Interviewer: The target is DNA phosphorothioation-associated protein 4 from Thermodesulfobacteriota: MTESSKNSLNSSQRKSPPGSKRIFRATDKEELIQELLSEQIGIFKEIWRVMLFAAMVGYKNGRREPLKNVESGKGIDQATFGNCPAWPGILYLMALVVTQSSDSLSGSQSAEDLRVAAFQEYANGGLTLIRDFFGTRVLDLDGFLSFIDSQIKNDNYQVDLNLSI

The starting binder is a nanobody: QVQLVESGGGLVRPGGSLRLSCAASGSISSIDLMGWYRQAPGKQRELVARIIRTGITDYADSVKGRFTISRDNAKNAVYLQMNSLKPEDTAVYYCNAKDDGGDPSDYWGQGTQVTVSS

The two are predicted to dock like this:
Amino acid sequence: MTESSKNSLNSSQRKSPPGSKRIFRATDKEELIQELLSEQIGIFKEIWRVMLFAAMVGYKNGRREPLKNVESGKGIDQATFGNCPAWPGILYLMALVVTQSSDSLSGSQSAEDLRVAAFQEYANGGLTLIRDFFGTRVLDLDGFLSFIDSQIKNDNYQVDLNLSI
Amino acid sequence: QVQLVESGGGLVRPGGSLRLSCAASGSISSIDLMGWYRQAPGKQRELVARIIRTGITDYADSVKGRFTISRDNAKNAVYLQMNSLKPEDTAVYYCNAKDDGGDPSDYWGQGTQVTVSS
Repeated sequence: MTESSKNSLNSSQRKSPPGSKRIFRATDKEELIQELLSEQIGIFKEIWRVMLFAAMVGYKNGRREPLKNVESGKGIDQATFGNCPAWPGILYLMALVVTQSSDSLSGSQSAEDLRVAAFQEYANGGLTLIRDFFGTRVLDLDGFLSFIDSQIKNDNYQVDLNLSI
Repeated sequence: QVQLVESGGGLVRPGGSLRLSCAASGSISSIDLMGWYRQAPGKQRELVARIIRTGITDYADSVKGRFTISRDNAKNAVYLQMNSLKPEDTAVYYCNAKDDGGDPSDYWGQGTQVTVSS
């Protein structure tokens, strides 16, 4: 059973706090992420910033995609995302919206699994939308600004207000 | 390891209903989040619905109000009631279970075909 876990409780071990689950990205998106991080483009400096942006793109467009394959050693600690002060709010608000239940805000491991799953899948969906926009074109600043402009003008998720009924 | 067995797919006319079942077996004590994804030909696999042990649900926007996910924790089974089916619901439906461990451990069923056609 959990004698090691009991020993952890006897030492300085804490209960598993919210935020302990790592955030993963799909292996088929690694090339795109590397392009977005390019020094020649200078748009993003860290992977976690790319993932936050992509999750918002995915959320806005209602695009969630499961992570078919991940590399187990490449999870990002949520503390890294916490360099954005809004991080916990983004994660929890996203879960609240998709579940329509305040129980999704609980400190339980189950609620955290659902919060992380939703975030990761929105990020994966957003990365697909970025990839599809560029196709075989070189990812440069002008192209990225065009992508952003297309997102401002094309509010597919908001047009689908039928979900509120 | 965890094994997932789906059942309940088939051919149905628009407006009809189907009920999918998925039973989990094996090393299931750490399984927490279960659900259904679907994939139509030429499309990416997408979330349909999922449910945690305590009953909190998460639905894709395209199925809200038409599909209902439910769970029997004693049987480690999850069910998807699909009502008001449309041709765009045609896909292979996959049961999914997520381990609550440190590294991602997704388990997938073999898939069951749902075809909605006149």

How does it sit on the target?

Designer: All three binding loops and part of the framework make contact. Numbering sequentially along each chain, without an antibody scheme, CDR1 and CDR2 lie against the target helix carrying Ser110 and Leu114. The binder's Arg50 and Asp58 form salt bridges with the target's Glu121 and Arg64, respectively. CDR3 reaches the target's Phe24 and Val70, while framework residues Tyr37, Arg45 and Trp108 gather around the target's Pro66. These complexes are computed models, and every binding outcome is a prediction drawn from them, not a measurement.

Interviewer: What happens on changing the binder's aspartate 58 to glutamine, in CDR2?

Designer: Predicted binding is weaker. Aspartate pairs with the target's Arg64 and rests against Val98, whereas the variant cannot be placed reliably. Glutamine is polar but neutral, so the missing charge is a likely cause.

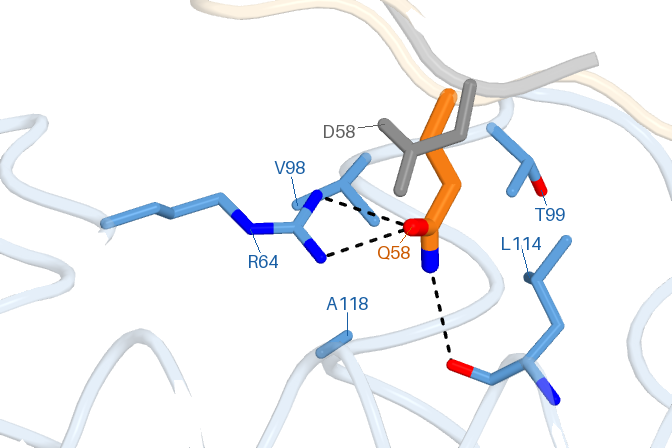
Aspartate 58 to glutamine, with the old side chain gray, the new one orange, and target residues including Arg64 and Val98 blue. In every panel, a dashed line is a polar contact in that particular model; the description keeps to bonds found in a majority of the models.

Interviewer: And leucine 33 to valine, in CDR1?

Designer: It is predicted to bind worse than the starting design. Leucine makes a hydrophobic contact with the target's Leu114. The shorter valine may not reach as well, though its position is uncertain.

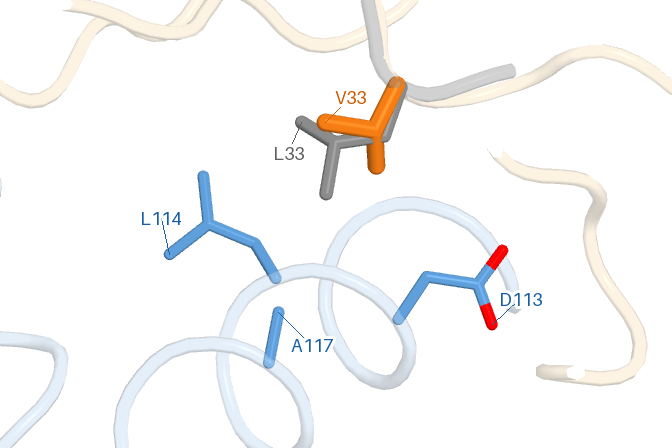
Leucine 33 to valine, overlaid on the earlier pose beside target Leu114 and Ala117.

Interviewer: What about the binder's aspartate 103 to lysine, in CDR3?

Designer: That weakens predicted binding. Aspartate only grazes the target's Ser72, and the variant has no dependable pose. The replacement reverses the charge and lengthens the side chain, but so faint a contact explains little.

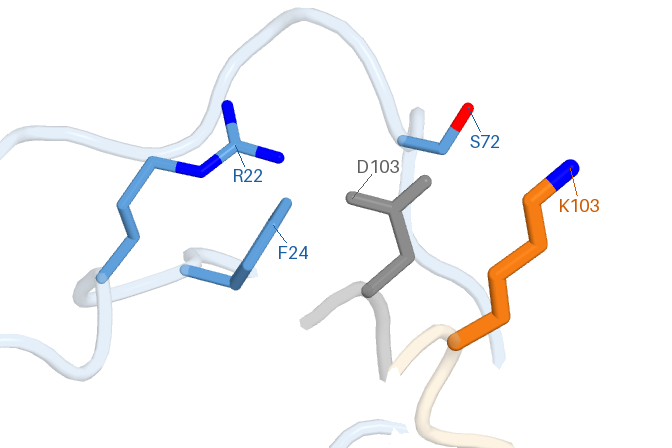
Aspartate 103 to lysine, overlaid on the earlier pose near target Arg22, Phe24 and Ser72.

Interviewer: How does isoleucine 52 to valine fare, in CDR2?

Designer: Predicted binding is much stronger, making this the best design so far. Valine keeps isoleucine's contacts with the target's Ser110 and Leu114. Nearby, binder Thr54 now meets Ser110, and binder Ile56 gains the target's Ala111 and Leu114. Trimming one carbon plausibly lets the loop settle closer against the helix.

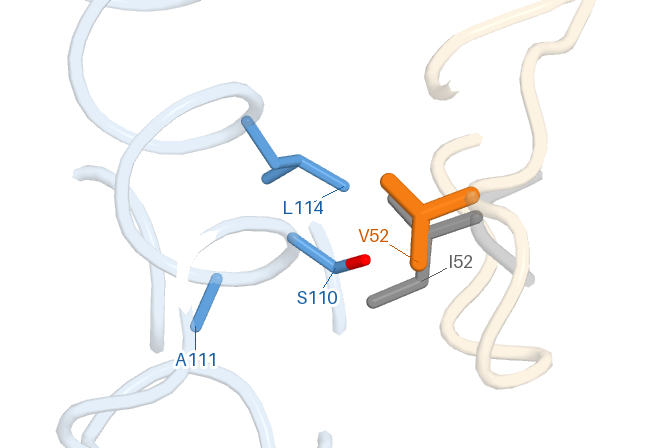
Isoleucine 52 to valine, with target Ser110, Ala111 and Leu114.

Interviewer: With Val52 carried forward, what does proline 104 to alanine do in CDR3?

Designer: The variant is predicted to bind much worse. Proline lies against the target's Phe24 and Val70, and with alanine the binding arrangement is unclear. Proline's ring offers both a nonpolar surface and a constrained backbone, and either could matter.

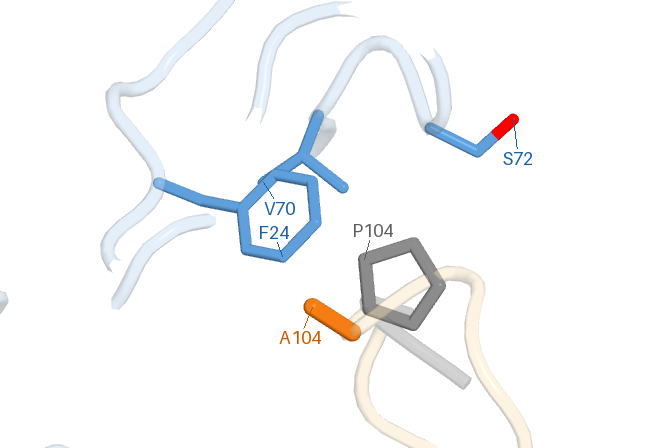
Proline 104 to alanine, with target Phe24 and Val70.

Interviewer: And threonine 57 to isoleucine, in CDR2?

Designer: This one is predicted to bind better and becomes the best design so far. Isoleucine keeps threonine's branched shape while being more hydrophobic. Both merely brush the target's Val98 and Thr99, so the contacts do not explain the gain.

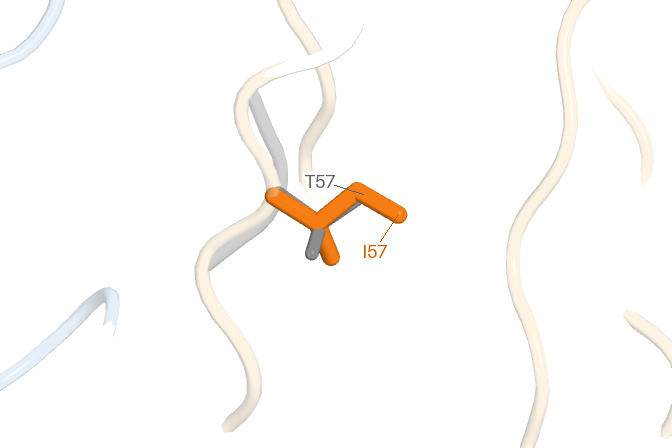
Threonine 57 to isoleucine, with no target residue close enough to be drawn.

Interviewer: Building on Val52 and Ile57, what about arginine 53 to leucine, in the same loop?

Designer: Predicted binding is essentially unchanged, and the replacement is not kept. Either side chain only skims the target's Ser110. Binder Thr54 gains a hydrogen bond to that serine, while binder Asp32 loses its packing against the target's Asp113, changes that may offset each other.

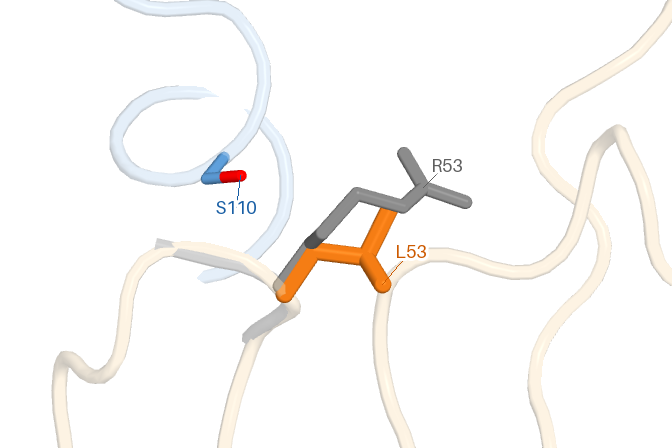
Arginine 53 to leucine, with target Ser110.

Interviewer: What comes of aspartate 32 to tyrosine, in CDR1?

Designer: Predicted binding is far weaker. Aspartate hydrogen-bonds to the target's Ser110 and sits against Asp113 despite their like charges. Tyrosine would remove that repulsion, yet it yields no trustworthy pose. The hydrogen bond or the compact size may count for more.

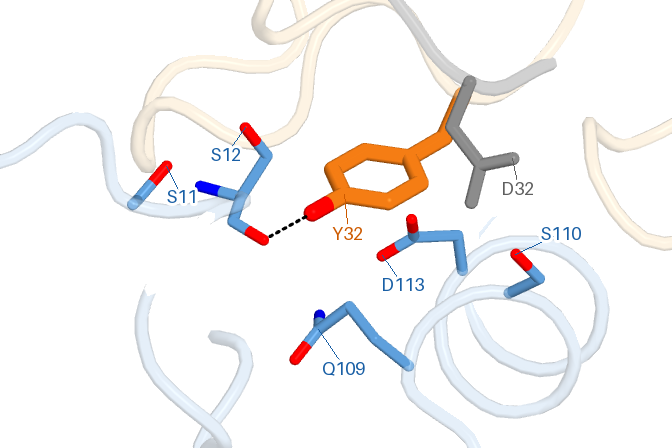
Aspartate 32 to tyrosine, with target Gln109, Ser110 and Asp113.

Interviewer: And isoleucine 57 to phenylalanine, in CDR2?

Designer: It is predicted to bind far worse. Isoleucine has only marginal contact with the target's Val98 and Thr99, and the variant's placement is doubtful. Hydrophobicity alone seems insufficient here. Perhaps the loop accommodates a branched side chain better than an aromatic ring.

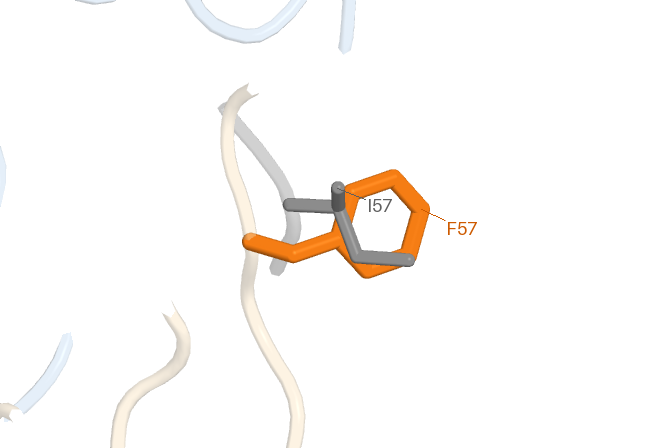
Isoleucine 57 to phenylalanine, with no target residue near enough to show.

Interviewer: What does aspartate 100 to tryptophan do, in CDR3?

Designer: It greatly weakens predicted binding. In the best design so far, aspartate forms a salt bridge with the target's Lys15, although the target's Asp113 is also close. No clear pose emerges with tryptophan, which is bulky and cannot supply that charge pairing.

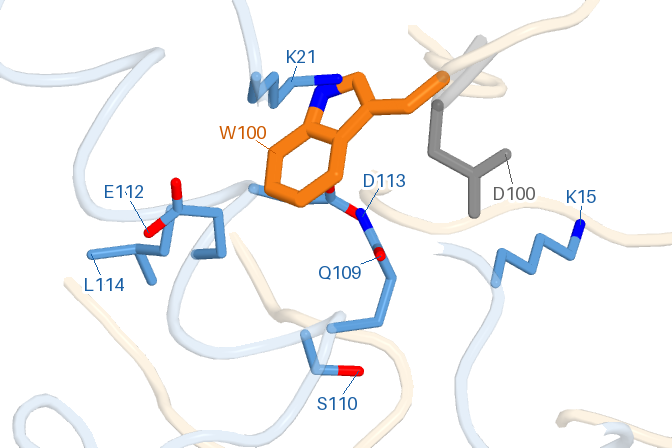
Aspartate 100 to tryptophan, overlaid on the earlier pose near target Lys15, Lys21 and Asp113.

Interviewer: How about arginine 50 to leucine, in CDR2?

Designer: Much weaker binding is predicted. Arginine bridges to the target's Glu121 and lies along Ala117, and the variant cannot be positioned with confidence. Losing the bridge probably outweighs any relief from repulsion by the target's nearby Arg64.

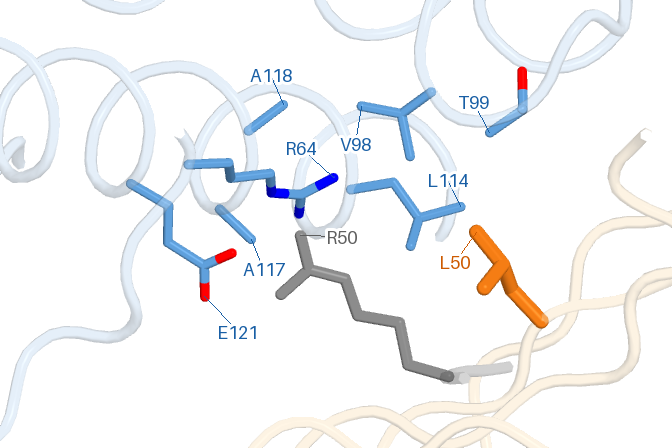
Arginine 50 to leucine, with target Arg64, Ala117 and Glu121.

Interviewer: And proline 104 to glutamate, in CDR3?

Designer: Predicted binding weakens sharply. Where proline meets the target's Phe24 and Val70, glutamate holds no lasting contact. A charge suits that nonpolar patch poorly, but since alanine also fares badly, losing the ring is the likelier shared cause.

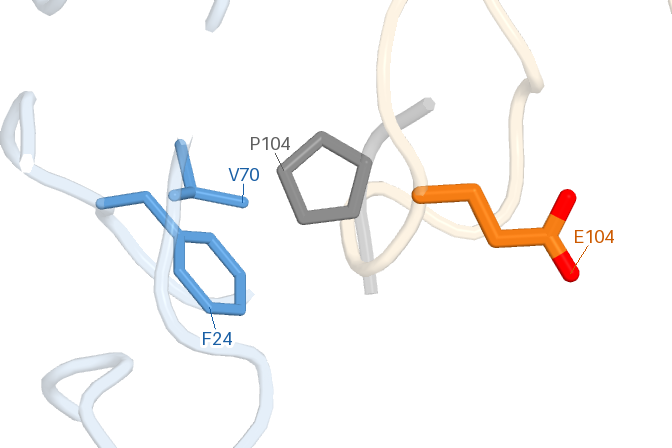
Proline 104 to glutamate, with target Phe24 and Val70.

Interviewer: What happens with arginine 50 to tryptophan, in CDR2?

Designer: That variant is predicted to bind much worse, and its pose is unresolved. Tryptophan has ample surface for packing but no charge to pair with the target's Glu121. Together with leucine, it suggests that hydrophobic bulk cannot stand in for arginine's salt bridge.

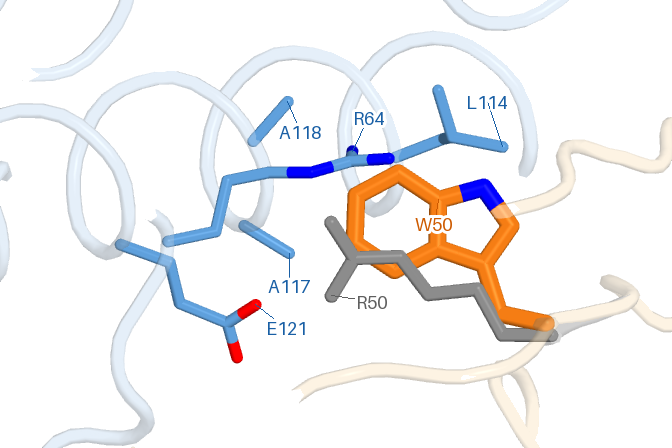
Arginine 50 to tryptophan, overlaid on the earlier pose beside target Arg64, Ala117 and Glu121.

Interviewer: And aspartate 100 to alanine, in CDR3?

Designer: Predicted binding is much weaker, with no reliable arrangement of the complex. Small alanine and large tryptophan both give up the salt bridge to the target's Lys15, which points to lost charge more than crowding.

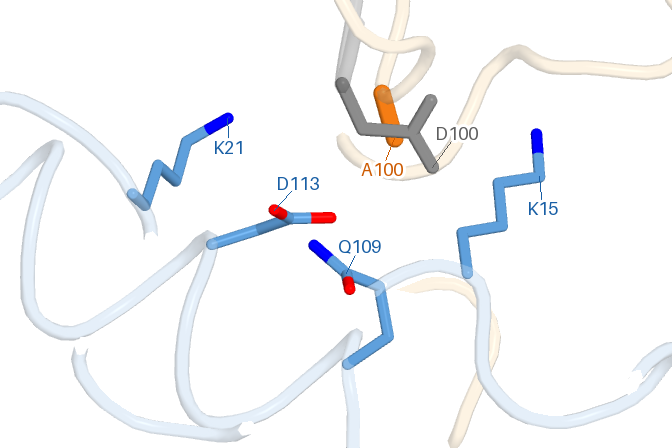
Aspartate 100 to alanine, overlaid on the earlier pose near target Lys15 and Asp113.

Interviewer: What about the binder's aspartate 103 to arginine, in the same loop?

Designer: It is predicted to bind far worse. In the best design so far, this aspartate presses against the target's Ser72 and hydrogen-bonds to it, a firmer contact than at the start. Arginine's placement is uncertain, but like lysine, its side chain cannot accept a hydrogen bond as aspartate can.

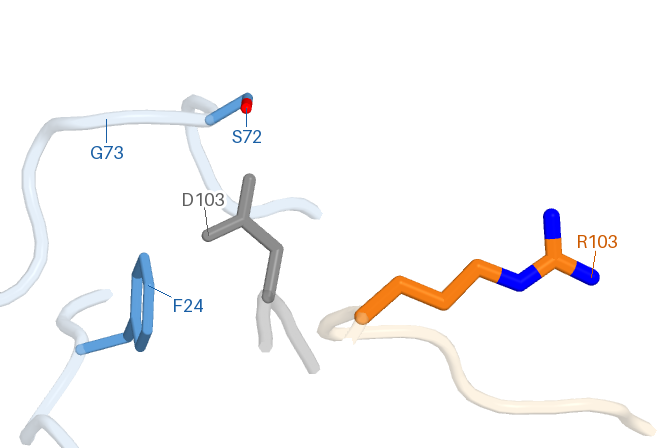
Aspartate 103 to arginine, overlaid on the earlier pose beside target Phe24, Ser72 and Gly73.

Interviewer: And the binder's aspartate 103 to phenylalanine?

Designer: Here too, predicted binding is far weaker. Phenylalanine still touches the target's Ser72 but loses the hydrogen bond. Binder Lys98 also loses its contact with the target's Ala117 and its salt bridge to Glu121. A small, acidic residue may therefore help hold the wider CDR3 loop in place.

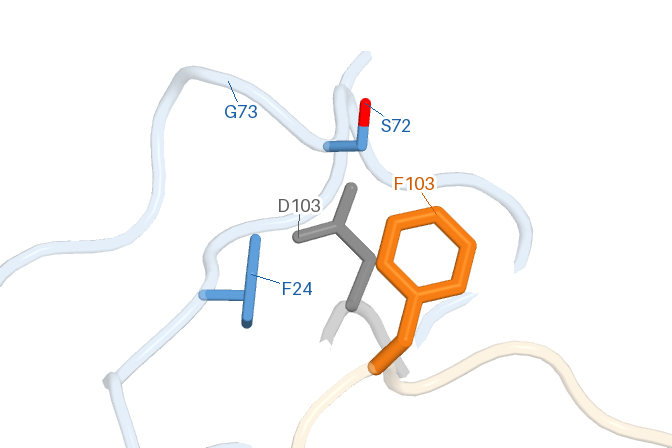
Aspartate 103 to phenylalanine, with target Phe24, Ser72 and Gly73.

Interviewer: How does isoleucine 56 to threonine fare, in CDR2?

Designer: The prediction is for much weaker binding. Isoleucine nestles among the target's Thr99, Asp103, Ser104, Ala111 and Leu114. The variant lacks a convincing pose, and the smaller, more polar threonine probably fills that space less well.

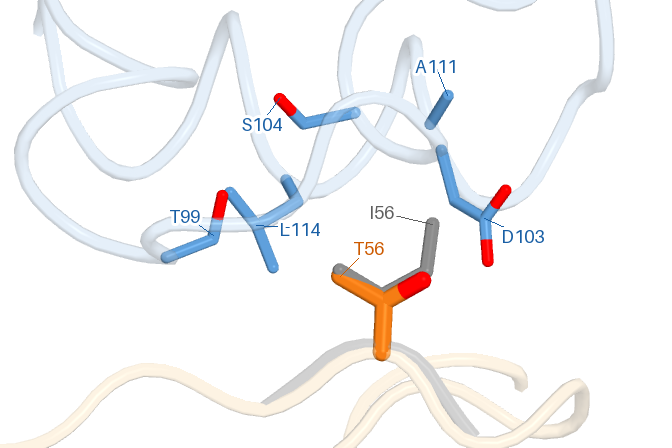
Isoleucine 56 to threonine, overlaid on the earlier pose among target Thr99, Asp103, Ser104, Ala111 and Leu114.

Interviewer: And aspartate 58 to leucine, also in CDR2?

Designer: It is predicted to bind much worse, and how it sits is unclear. Leucine might suit the target's Val98, but it cannot replace aspartate's salt bridge to Arg64. As with glutamine, the negative charge appears to be what is missing.

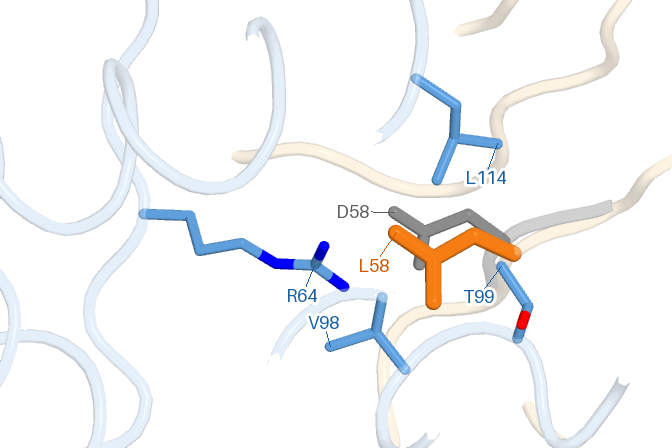
Aspartate 58 to leucine, overlaid on the earlier pose beside target Arg64 and Val98.

Interviewer: Which design is best overall?

Designer: The one combining isoleucine 52 to valine with threonine 57 to isoleucine. It is predicted to bind much better than the starting design, with moderate confidence in its modeled interface. Its sequence is: QVQLVESGGGLVRPGGSLRLSCAASGSISSIDLMGWYRQAPGKQRELVARIVRTGIIDYADSVKGRFTISRDNAKNAVYLQMNSLKPEDTAVYYCNAKDDGGDPSDYWGQGTQVTVSS

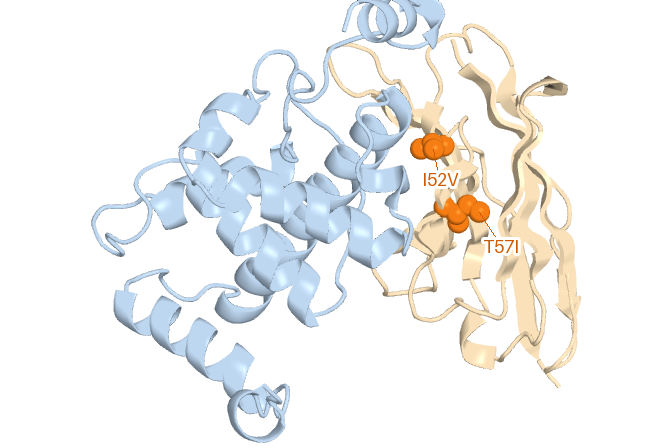
The final complex, with the target pale blue, the binder pale orange, and the binder's changed side chains, Val52 and Ile57, as orange spheres.

Interviewer: So what does this target want from a binder?

Designer: The predictions favor closely fitted aliphatic side chains around the target's Leu114: leucine at binder position 33, valine at 52 and isoleucine at 56. They also favor isoleucine at 57, for reasons the contacts leave open, and proline at 104 against the target's Phe24 and Val70.

Around that packing, they favor matched polar partners. Binder Arg50, Asp58 and Asp100 pair with the target's Glu121, Arg64 and Lys15, respectively, while binder Asp32 and Asp103 hydrogen-bond to the target's Ser110 and Ser72. Binder Lys98 and the framework contacts around the target's Pro66 belong to the modeled interface too, though no variant replaces them.

Binder position 53 tolerates leucine, but the predictions argue against neutralizing the salt bridges, removing the proline, shrinking positions 33 or 56, or putting large side chains at 32, 57 or 103. A nearby like charge is not reason enough to replace a residue that also makes a salt bridge or hydrogen bond.